A site that mixes exposed aromatic rings, basic side chains and open strand backbone poses a chemical problem: a binder must cover the nonpolar surface without leaving polar groups buried and unpaired. Here that site belongs to a WGR domain-containing protein from Burkholderiales, and the binder is an antibody Fv.

Target: MKTNREQPFAVGKYLVSPLSRRIDAGGFAASVSIRSGRGTGTHDRVFRFAASFDTREGALRHAAEQGREWAQRALLA

Starting design: VH: QVQLVQSGAEVKKPGASVKVSCKAFGYTFTDYYMHWVRQAPGQGLEWVGWINIKSLMINYAQKFQGRVTMTRDTSISTAYMELSRLRSDDTAVYYCARAEDPNKAMDIWGQGTMVTVSS VL: DIQMTQSPSSVSASVGDRVTIACRASESDSNYLNWYQQRPGKAPQLLIYAASNLQSGVPSRFSGSGSGTDFTLTINSLQPEDFATYYCQQVDDLIFTFGGGTKLEIK

Here is the predicted structure of the unmutated complex.
């Protein structure tokens, strides 16, 4: 399995789910799922990162940091 | 003065790849998003995607998923867009454009790079 | 995805005329609508951001209005340099969509 997920966490109304995936040459890709709303109004968006990471933990940490920053910024808007 | 300067025109064969560069001047490169927008001859503007220069967060239009790669090199304040598996309907002028914030307009545009894909 | 419809697709007008260009989004959203001008052979330039705010350096004869799904760009007292194509553009959830453009021809 090439994809792994760190535990989701909340930022206000947003649920932030960091993700990582192994890539060919031994590095890891990162992405982050940001979900909001409930019932039929649930909104989910996924952002990827234009970088490779040496470790799965590094990929997940970056995704978590950037996902948190995005969610915090979106709440202020 | 704030400006974006793009690489020169490219002529490619179908199936090849092209990488367009966009060098930023006069502002803090890492504080902005970089968009890529294309325009086929005689046609309108079509959004390709954006990259957050600092975080490397990317978002590509669905049409280009799997074929486009956006990168940057902060040491020379340059953003790149690479489009692979080119076909004739990829013939267009490709623009880079910056935005301060993901909800903000594209306030500074590069001069455009003509990419021609022909047999 | 939001679809953006611009009308008219082209218009011919005389210097001094008042021209109104419409932009309609398929869905209402909370993001702002922007207007760009593209002169022949040139890169687009930002005219109006967040529906009604003029970008620095844009002449006051340009104005934008609207909200929800319906937006307009108005050019009062059309000048020869206003010969261009105008695009609206909306941001919805960080997805950027352009209208089809309105080509303004000066008689």
């Amino acid at each position: 399995m090439k994809t792994n997920r760190e535990q989701p966490f909340a930022v206000g109304k947003y649920l932030v789910s960091p993700l990582s995936r192994r890539i060919d040459a031994g590095g890891f890709a990162a992405s982050v799922s940001i979900r909001s709303g409930r019932g039929t109004g649930t909104h989910d968006r996924v952002f990827r990162f234009a970088a490779s990471f040496d470790t799965r933990e590094g990929a997940l940490r970056h995704a978590a940091e950037q996902g948190r920053e995005w969610a915090q910024r979106a709440l202020l808007a | 003065q704030v400006q974006l300067v793009q690489s020169g025109a490219e002529v490619k064969k179908p199936g090849a790849s092209v990488k367009v560069s966009c060098k930023a001047f006069g502002y803090t490169f890492t504080d902005y998003y970089m968009h890529w927008v294309r325009q086929a001859p005689g046609q309108g503007l079509e959004w390709v995607g954006w990259i957050n220069i600092k975080s490397l967060m990317i978002n590509y239009a669905q049409k280009f998923q799997g074929r486009v790669t956006m990168t940057r090199d902060t040491s020379i304040s340059t953003a790149y867009m690479e489009l692979s598996r080119l076909r004739s309907d990829d013939t267009a002028v490709y623009y880079c454009a910056r935005a301060e914030d993901p909800n903000k307009a594209m306030d500074i545009w590069g001069q455009g790079t003509m990419v021609t894909v022909s047999s | 995805d939001i679809q953006m419809t611009q009308s008219p697709s082209s218009v011919s007008a005389s210097v001094g005329d008042r021209v109104t260009i419409a932009c309609r989004a398929s869905e209402s959203d909370s993001n702002y609508l922007n207007w760009y001008q593209q002169r022949p052979g040139k890169a687009p330039q930002l005219l109006i951001y967040a529906a009604s705010n003029l970008q620095s350096g844009v002449p006051s004869r340009f104005s934008g209005s609207g909200s929800g799904t319906d937006f307009t760009l108005t050019i009062n007292s059309l000048q020869p340099e206003d010969f261009a194509t105008y695009y609206c553009q909306q941001v919805d959830d960080l997805i950027f969509t352009f209208g089809g453009g309105t080509k303004l021809e000066i008689k």

All structures and binding changes come from computational prediction, not laboratory measurement. Numbering is sequential along each chain, with binder residues marked heavy or light. Each variant is built on, and compared with, the best design so far, called the template.

## Variant 1: heavy 50, 55, 100

With heavy W50->M, S55->H and E100->Y, predicted affinity falls. In the template, heavy W50 rests on target F47, heavy S55 meets target H62 and Q66, and heavy E100 has no steady partner. The variant cannot be placed reliably, so its contacts are unknown.

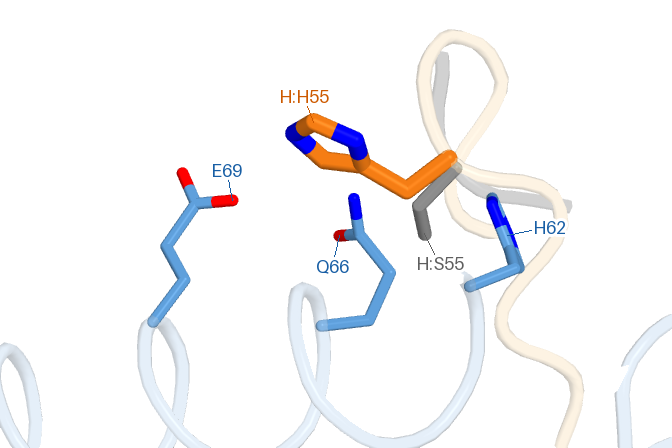
Heavy S55->H is overlaid on the template pose near target H62, Q66 and E69, with the old side chain gray, the new orange and the target blue. Here and below, any dashes link polar atoms that lie close in one sampled model; the text counts only contacts that most of the models share.

## Variant 2: heavy 51, 56, 58

Heavy I51->G, L56->W and I58->G together score below the template. Heavy L56 and I58 normally pair backbone to backbone with target A50 and R48, while heavy I51 only grazes A50. No dependable pose emerges; two flexible glycines may loosen this pairing segment.

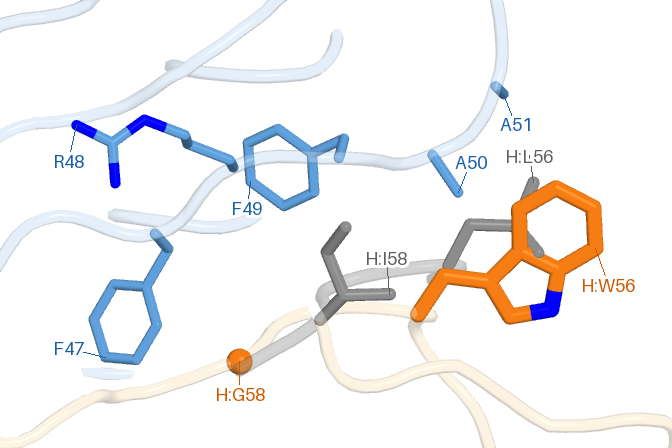
Heavy I58->G and L56->W are shown beside target F47 through A51.

## Variant 3: heavy 56, light 93

Heavy L56->M with light D93->G makes the modelled interaction stronger and becomes the template. Both positions lose bonds: heavy 56 to the target A50 backbone, light 93 to target H43 and R45. However, the pose shifts, bringing heavy W50 and P102 against target W70, and heavy N59 against target F47. Better coverage of these rings may outweigh the losses.

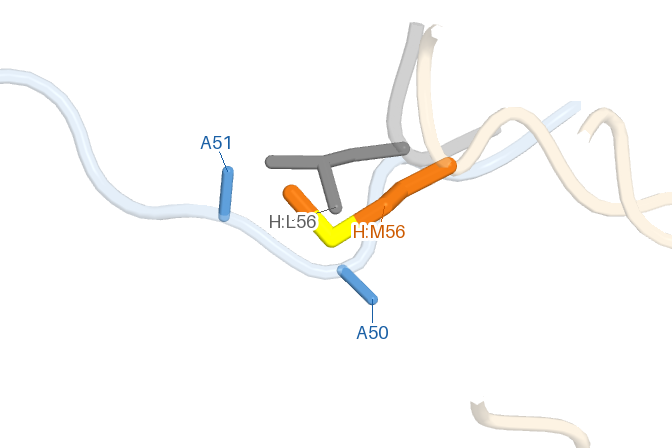
Heavy L56->M is shown beside target A50 and A51.

## Variant 4: heavy 50, 57

Heavy W50->L and M57->F are expected to reduce affinity sharply. Both original residues cover target F47 and W70, and heavy M57 also reaches target F49. The new pose is uncertain, but leucine offers less surface than tryptophan, and phenylalanine may lack the flexibility to fit among the rings.

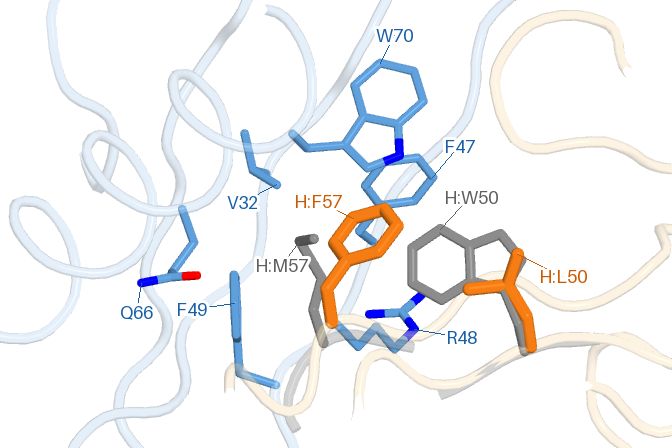
Heavy M57->F and W50->L are overlaid on the template pose near target F47, F49 and W70.

## Variant 5: heavy 59, light 32, 94

Heavy N59->R with light Y32->W and L94->F scores far below the template. Heavy N59 lies on target F47, light Y32 skims target A74 and L75, and light L94 nestles among target residues including R45, F47 and W70. All three grow, so crowding is plausible, though no reliable pose confirms it.

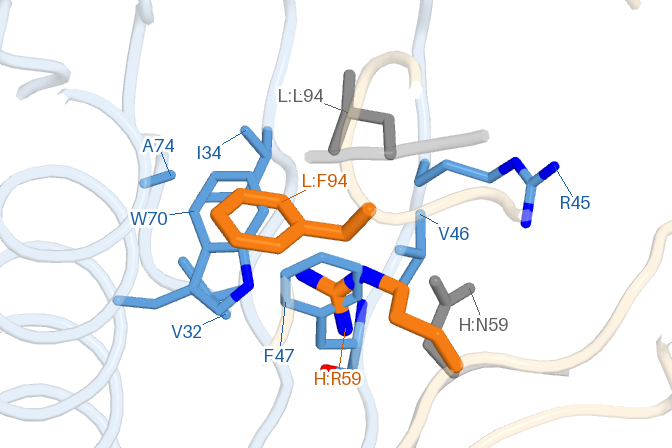
Light L94->F and heavy N59->R are overlaid on the template pose near target R45, F47 and W70.

## Variant 6: heavy 55, 103

After heavy S55->T and N103->D, the modelled interaction gets much weaker. Heavy S55 had touched target Q66, and heavy N103 had hydrogen-bonded to the target A74 backbone. Aspartate's side chain cannot donate such a bond, a possible cause that the unresolved pose leaves open.

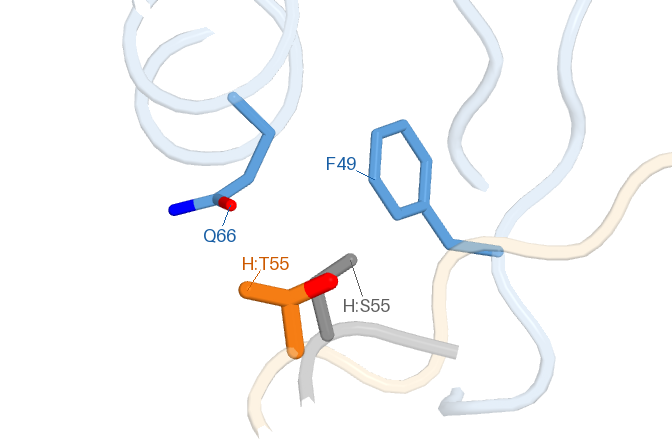
Heavy S55->T is shown near target F49 and Q66.

## Variant 7: heavy 50, light 27

The pair heavy W50->N and light E27->S is far inferior by the score. It removes the indole covering target F47 and W70 and the carboxylate bonded to target H43. Without a trustworthy pose, either loss could be responsible.

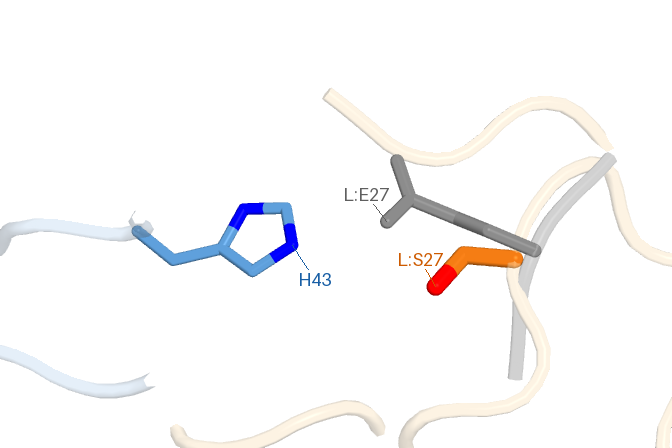
Light E27->S is overlaid on the template pose beside target H43.

## Variant 8: heavy 56, light 95

With heavy M56->L and light I95->L, predicted affinity rises, and both are kept. Heavy L56 regains its backbone hydrogen bond and packing with target A50, while light 95 touches target H43 as before. Heavy N103 also reaches target A77. The restored pairing may help, although neither mutation is tested alone.

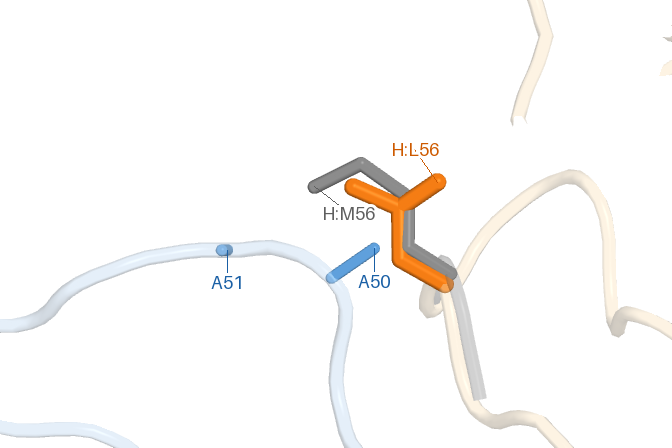
Heavy M56->L is shown beside target A50 and A51.

## Variant 9: heavy 101, light 29, 32

Heavy D101->G with light D29->V and Y32->K scores above the template and replaces it. Heavy 101 gives up its salt bridge to target R73, which now bonds to the heavy E100 backbone. Light 32 stays against target A77 but loses a hydrogen bond there, and light 29 has no steady contact either way. Heavy N103 switches its hydrogen bond from target A74 to Y14. These exchanges do not clearly explain the gain.

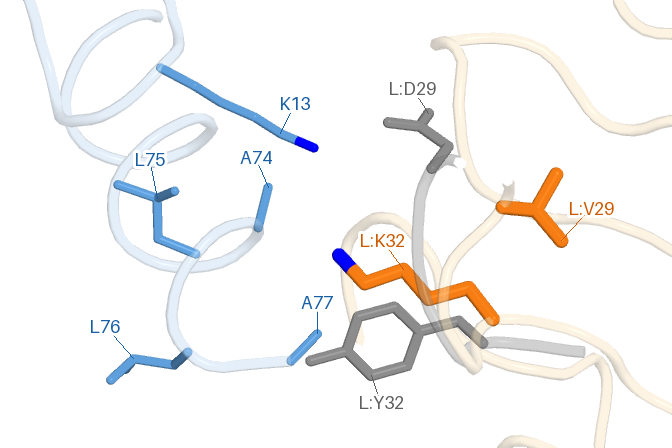
Light Y32->K and D29->V are shown with target K13 and A74 through A77.

## Variant 10: heavy 50, 57, light 32

Heavy W50->Y and M57->F with light K32->N make predicted affinity fall steeply. The model finds no settled pose. Light K32 had touched target A77, and the heavy pair had covered target F47 and W70, suggesting that aromatic character alone may not reproduce their fit.

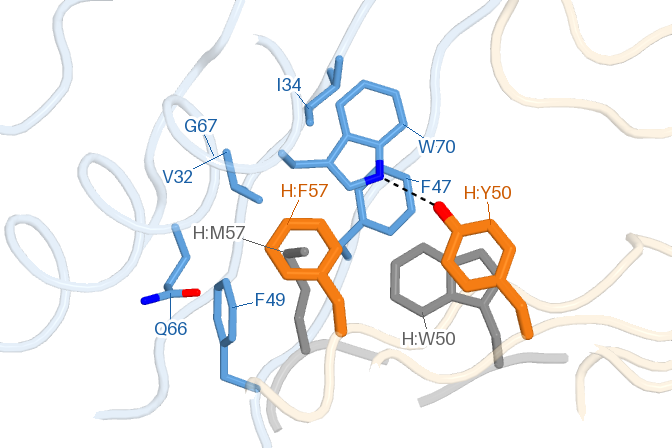
Heavy M57->F and W50->Y are shown near target F47, F49 and W70.

## Variant 11: heavy 56, light 27, 94

Combining heavy L56->I with light E27->N and L94->I greatly weakens the modelled interaction. Heavy 56 keeps its backbone bond, but light 27 loses target H43. Light 94, previously against target I34, H43, D44, R45 and W70, retains only R45. Isoleucine branches nearer the backbone than leucine and may suit this space poorly.

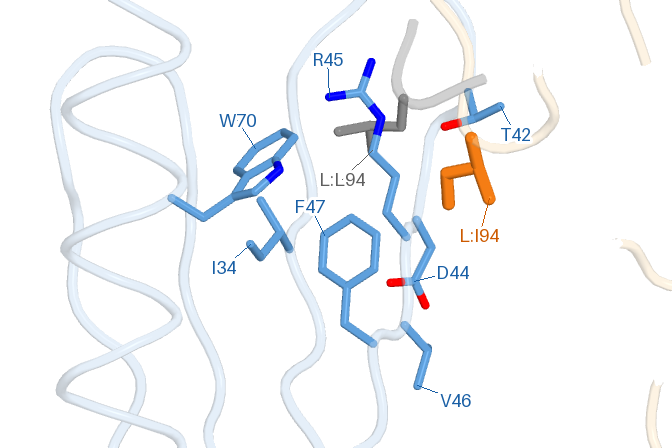
Light L94->I is shown near target I34, R45 and W70.

## Variant 12: light 93, 95

Light G93->D and L95->I, both starting residues, are together inferior by the score. The aspartate adds a hydrogen bond to target H43, and light 95 remains against target R45. The contacts do not account for the decline.

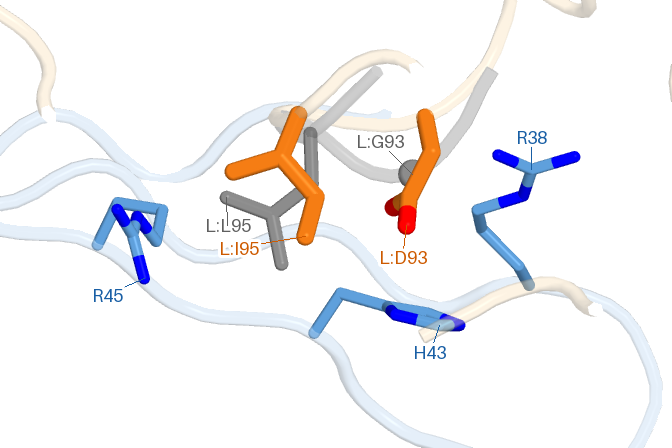
Light L95->I and G93->D are shown with target R38, H43 and R45.

## Variant 13: heavy 56, 58, light 94

Heavy L56->T and I58->L with light L94->R score far below the template. Both heavy positions preserve their backbone pairing and add contacts. Light R94 touches only target R45, so lost nonpolar packing and adjacent positive charges are plausible costs.

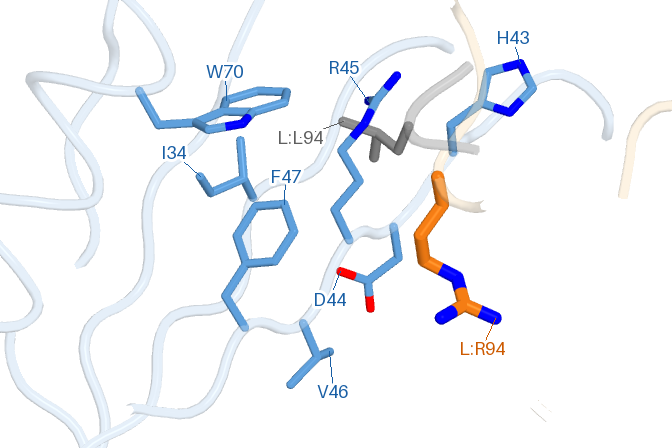
Light L94->R is shown near target H43, R45 and W70.

## Variant 14: heavy 103, light 32

Heavy N103->E and light K32->Y are expected to reduce affinity greatly. Heavy 103 still bonds to target Y14, and light 32 still meets target A77. Elsewhere, light D92 loses its salt bridge to target K13, but the size of the drop is hard to explain.

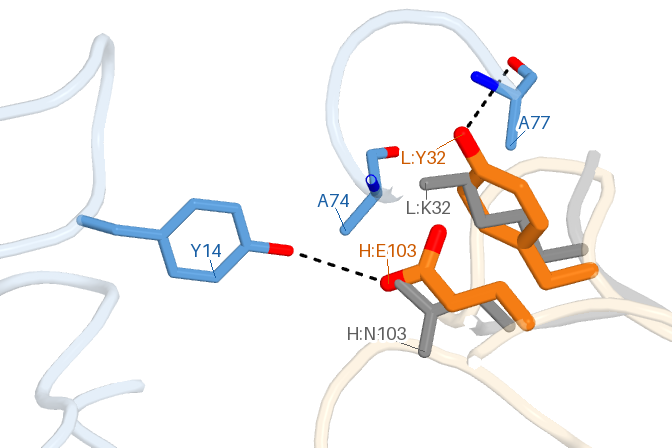
Heavy N103->E and light K32->Y are shown with target Y14, A74 and A77.

## Variant 15: heavy 55, 58, light 95

With heavy S55->R and I58->T plus light L95->I, predicted affinity falls. Heavy R55 gains a salt bridge to target E69, while heavy 58 and light 95 keep their target partners, R48 and R45. Perhaps the bridge does not repay the cost of ordering and desolvating arginine; the contacts show no clear cause.

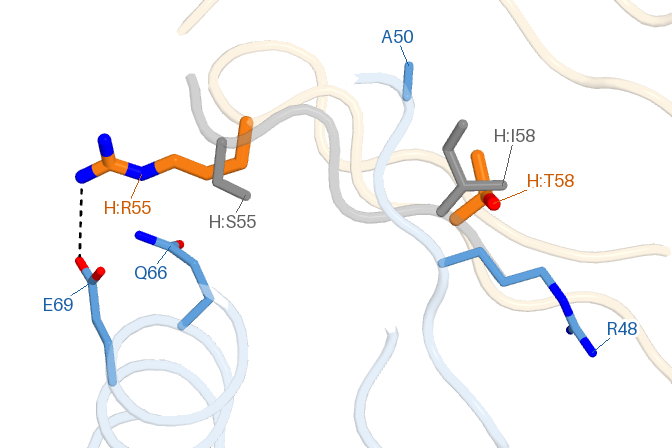
Heavy I58->T and S55->R are shown with target R48, Q66 and E69.

## Variant 16: heavy 58, light 92, 94

Heavy I58->W with light D92->S and L94->Y leaves the modelled interaction much weaker. Heavy W58 adds packing along target R48 to A50, but light 92 loses its salt bridge to target K13. Light Y94 touches target R45 and F47 while giving up leucine's other partners, suggesting that a ring fits poorly here.

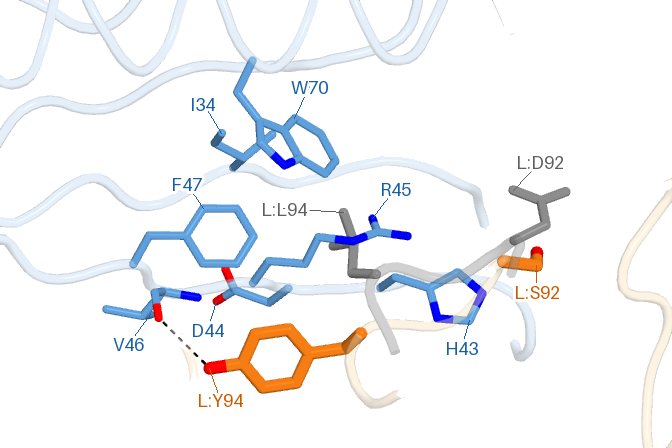
Light L94->Y and D92->S are shown with target R45, F47 and W70.

## Variant 17: heavy 58, light 93, 94

Heavy I58->L with light G93->D and L94->G is superior by the score and becomes the template. Heavy L58 keeps its backbone bond and adds packing against target R48 and A50. Light G94 makes little contact, but light D93 now lies against target Y14 and W70 and hydrogen-bonds to target Y14 and S36. Target R45 gains backbone bonds with light D92 and D93, plus a salt bridge to the former.

In variant 12, beside leucine, the same aspartate reaches only target H43. Glycine probably lets the loop settle differently, so a mutation's value can depend on its neighbours.

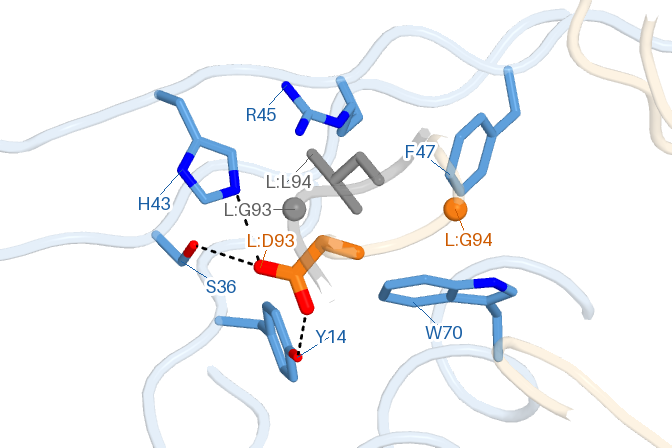
Light L94->G and G93->D are shown near target Y14, S36, R45 and W70, with the old binder overlaid on the new pose.

## What the predictions favor

Variant 17 is the best design overall, with predicted affinity far above the start. It carries heavy I58->L and D101->G, and light D29->V, Y32->K, L94->G and I95->L.

Final design: VH: QVQLVQSGAEVKKPGASVKVSCKAFGYTFTDYYMHWVRQAPGQGLEWVGWINIKSLMLNYAQKFQGRVTMTRDTSISTAYMELSRLRSDDTAVYYCARAEGPNKAMDIWGQGTMVTVSS VL: DIQMTQSPSSVSASVGDRVTIACRASESVSNKLNWYQQRPGKAPQLLIYAASNLQSGVPSRFSGSGSGTDFTLTINSLQPEDFATYYCQQVDDGLFTFGGGTKLEIK

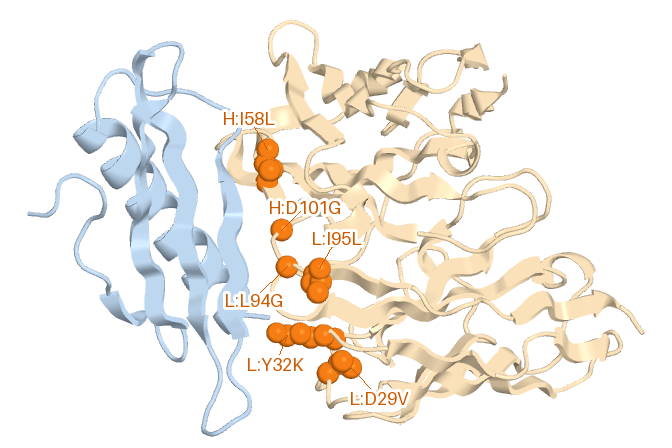
The final complex shows the target in pale blue, the binder in pale orange and side chains that differ from the start as orange spheres.

Because the mutations come in groups, preferences at single positions are inferences. The predictions favor nonpolar cover for target F47, F49 and W70, supplied by broad heavy W50, flexible heavy M57 and compact heavy P102. They favor leucines at heavy 56 and 58, whose backbones pair with target A50 and R48, and a small serine at heavy 55 beside target H62 and Q66. On the light chain, they favor aspartates at 92 and 93 followed by glycine and leucine, together engaging target R45, Y14 and S36.

They disfavor variants that replace heavy W50 or M57, put an acid at heavy 103, or place an aromatic, beta-branched or basic residue at light 94. An extra hydrogen bond or salt bridge is not enough to expect higher affinity from this target.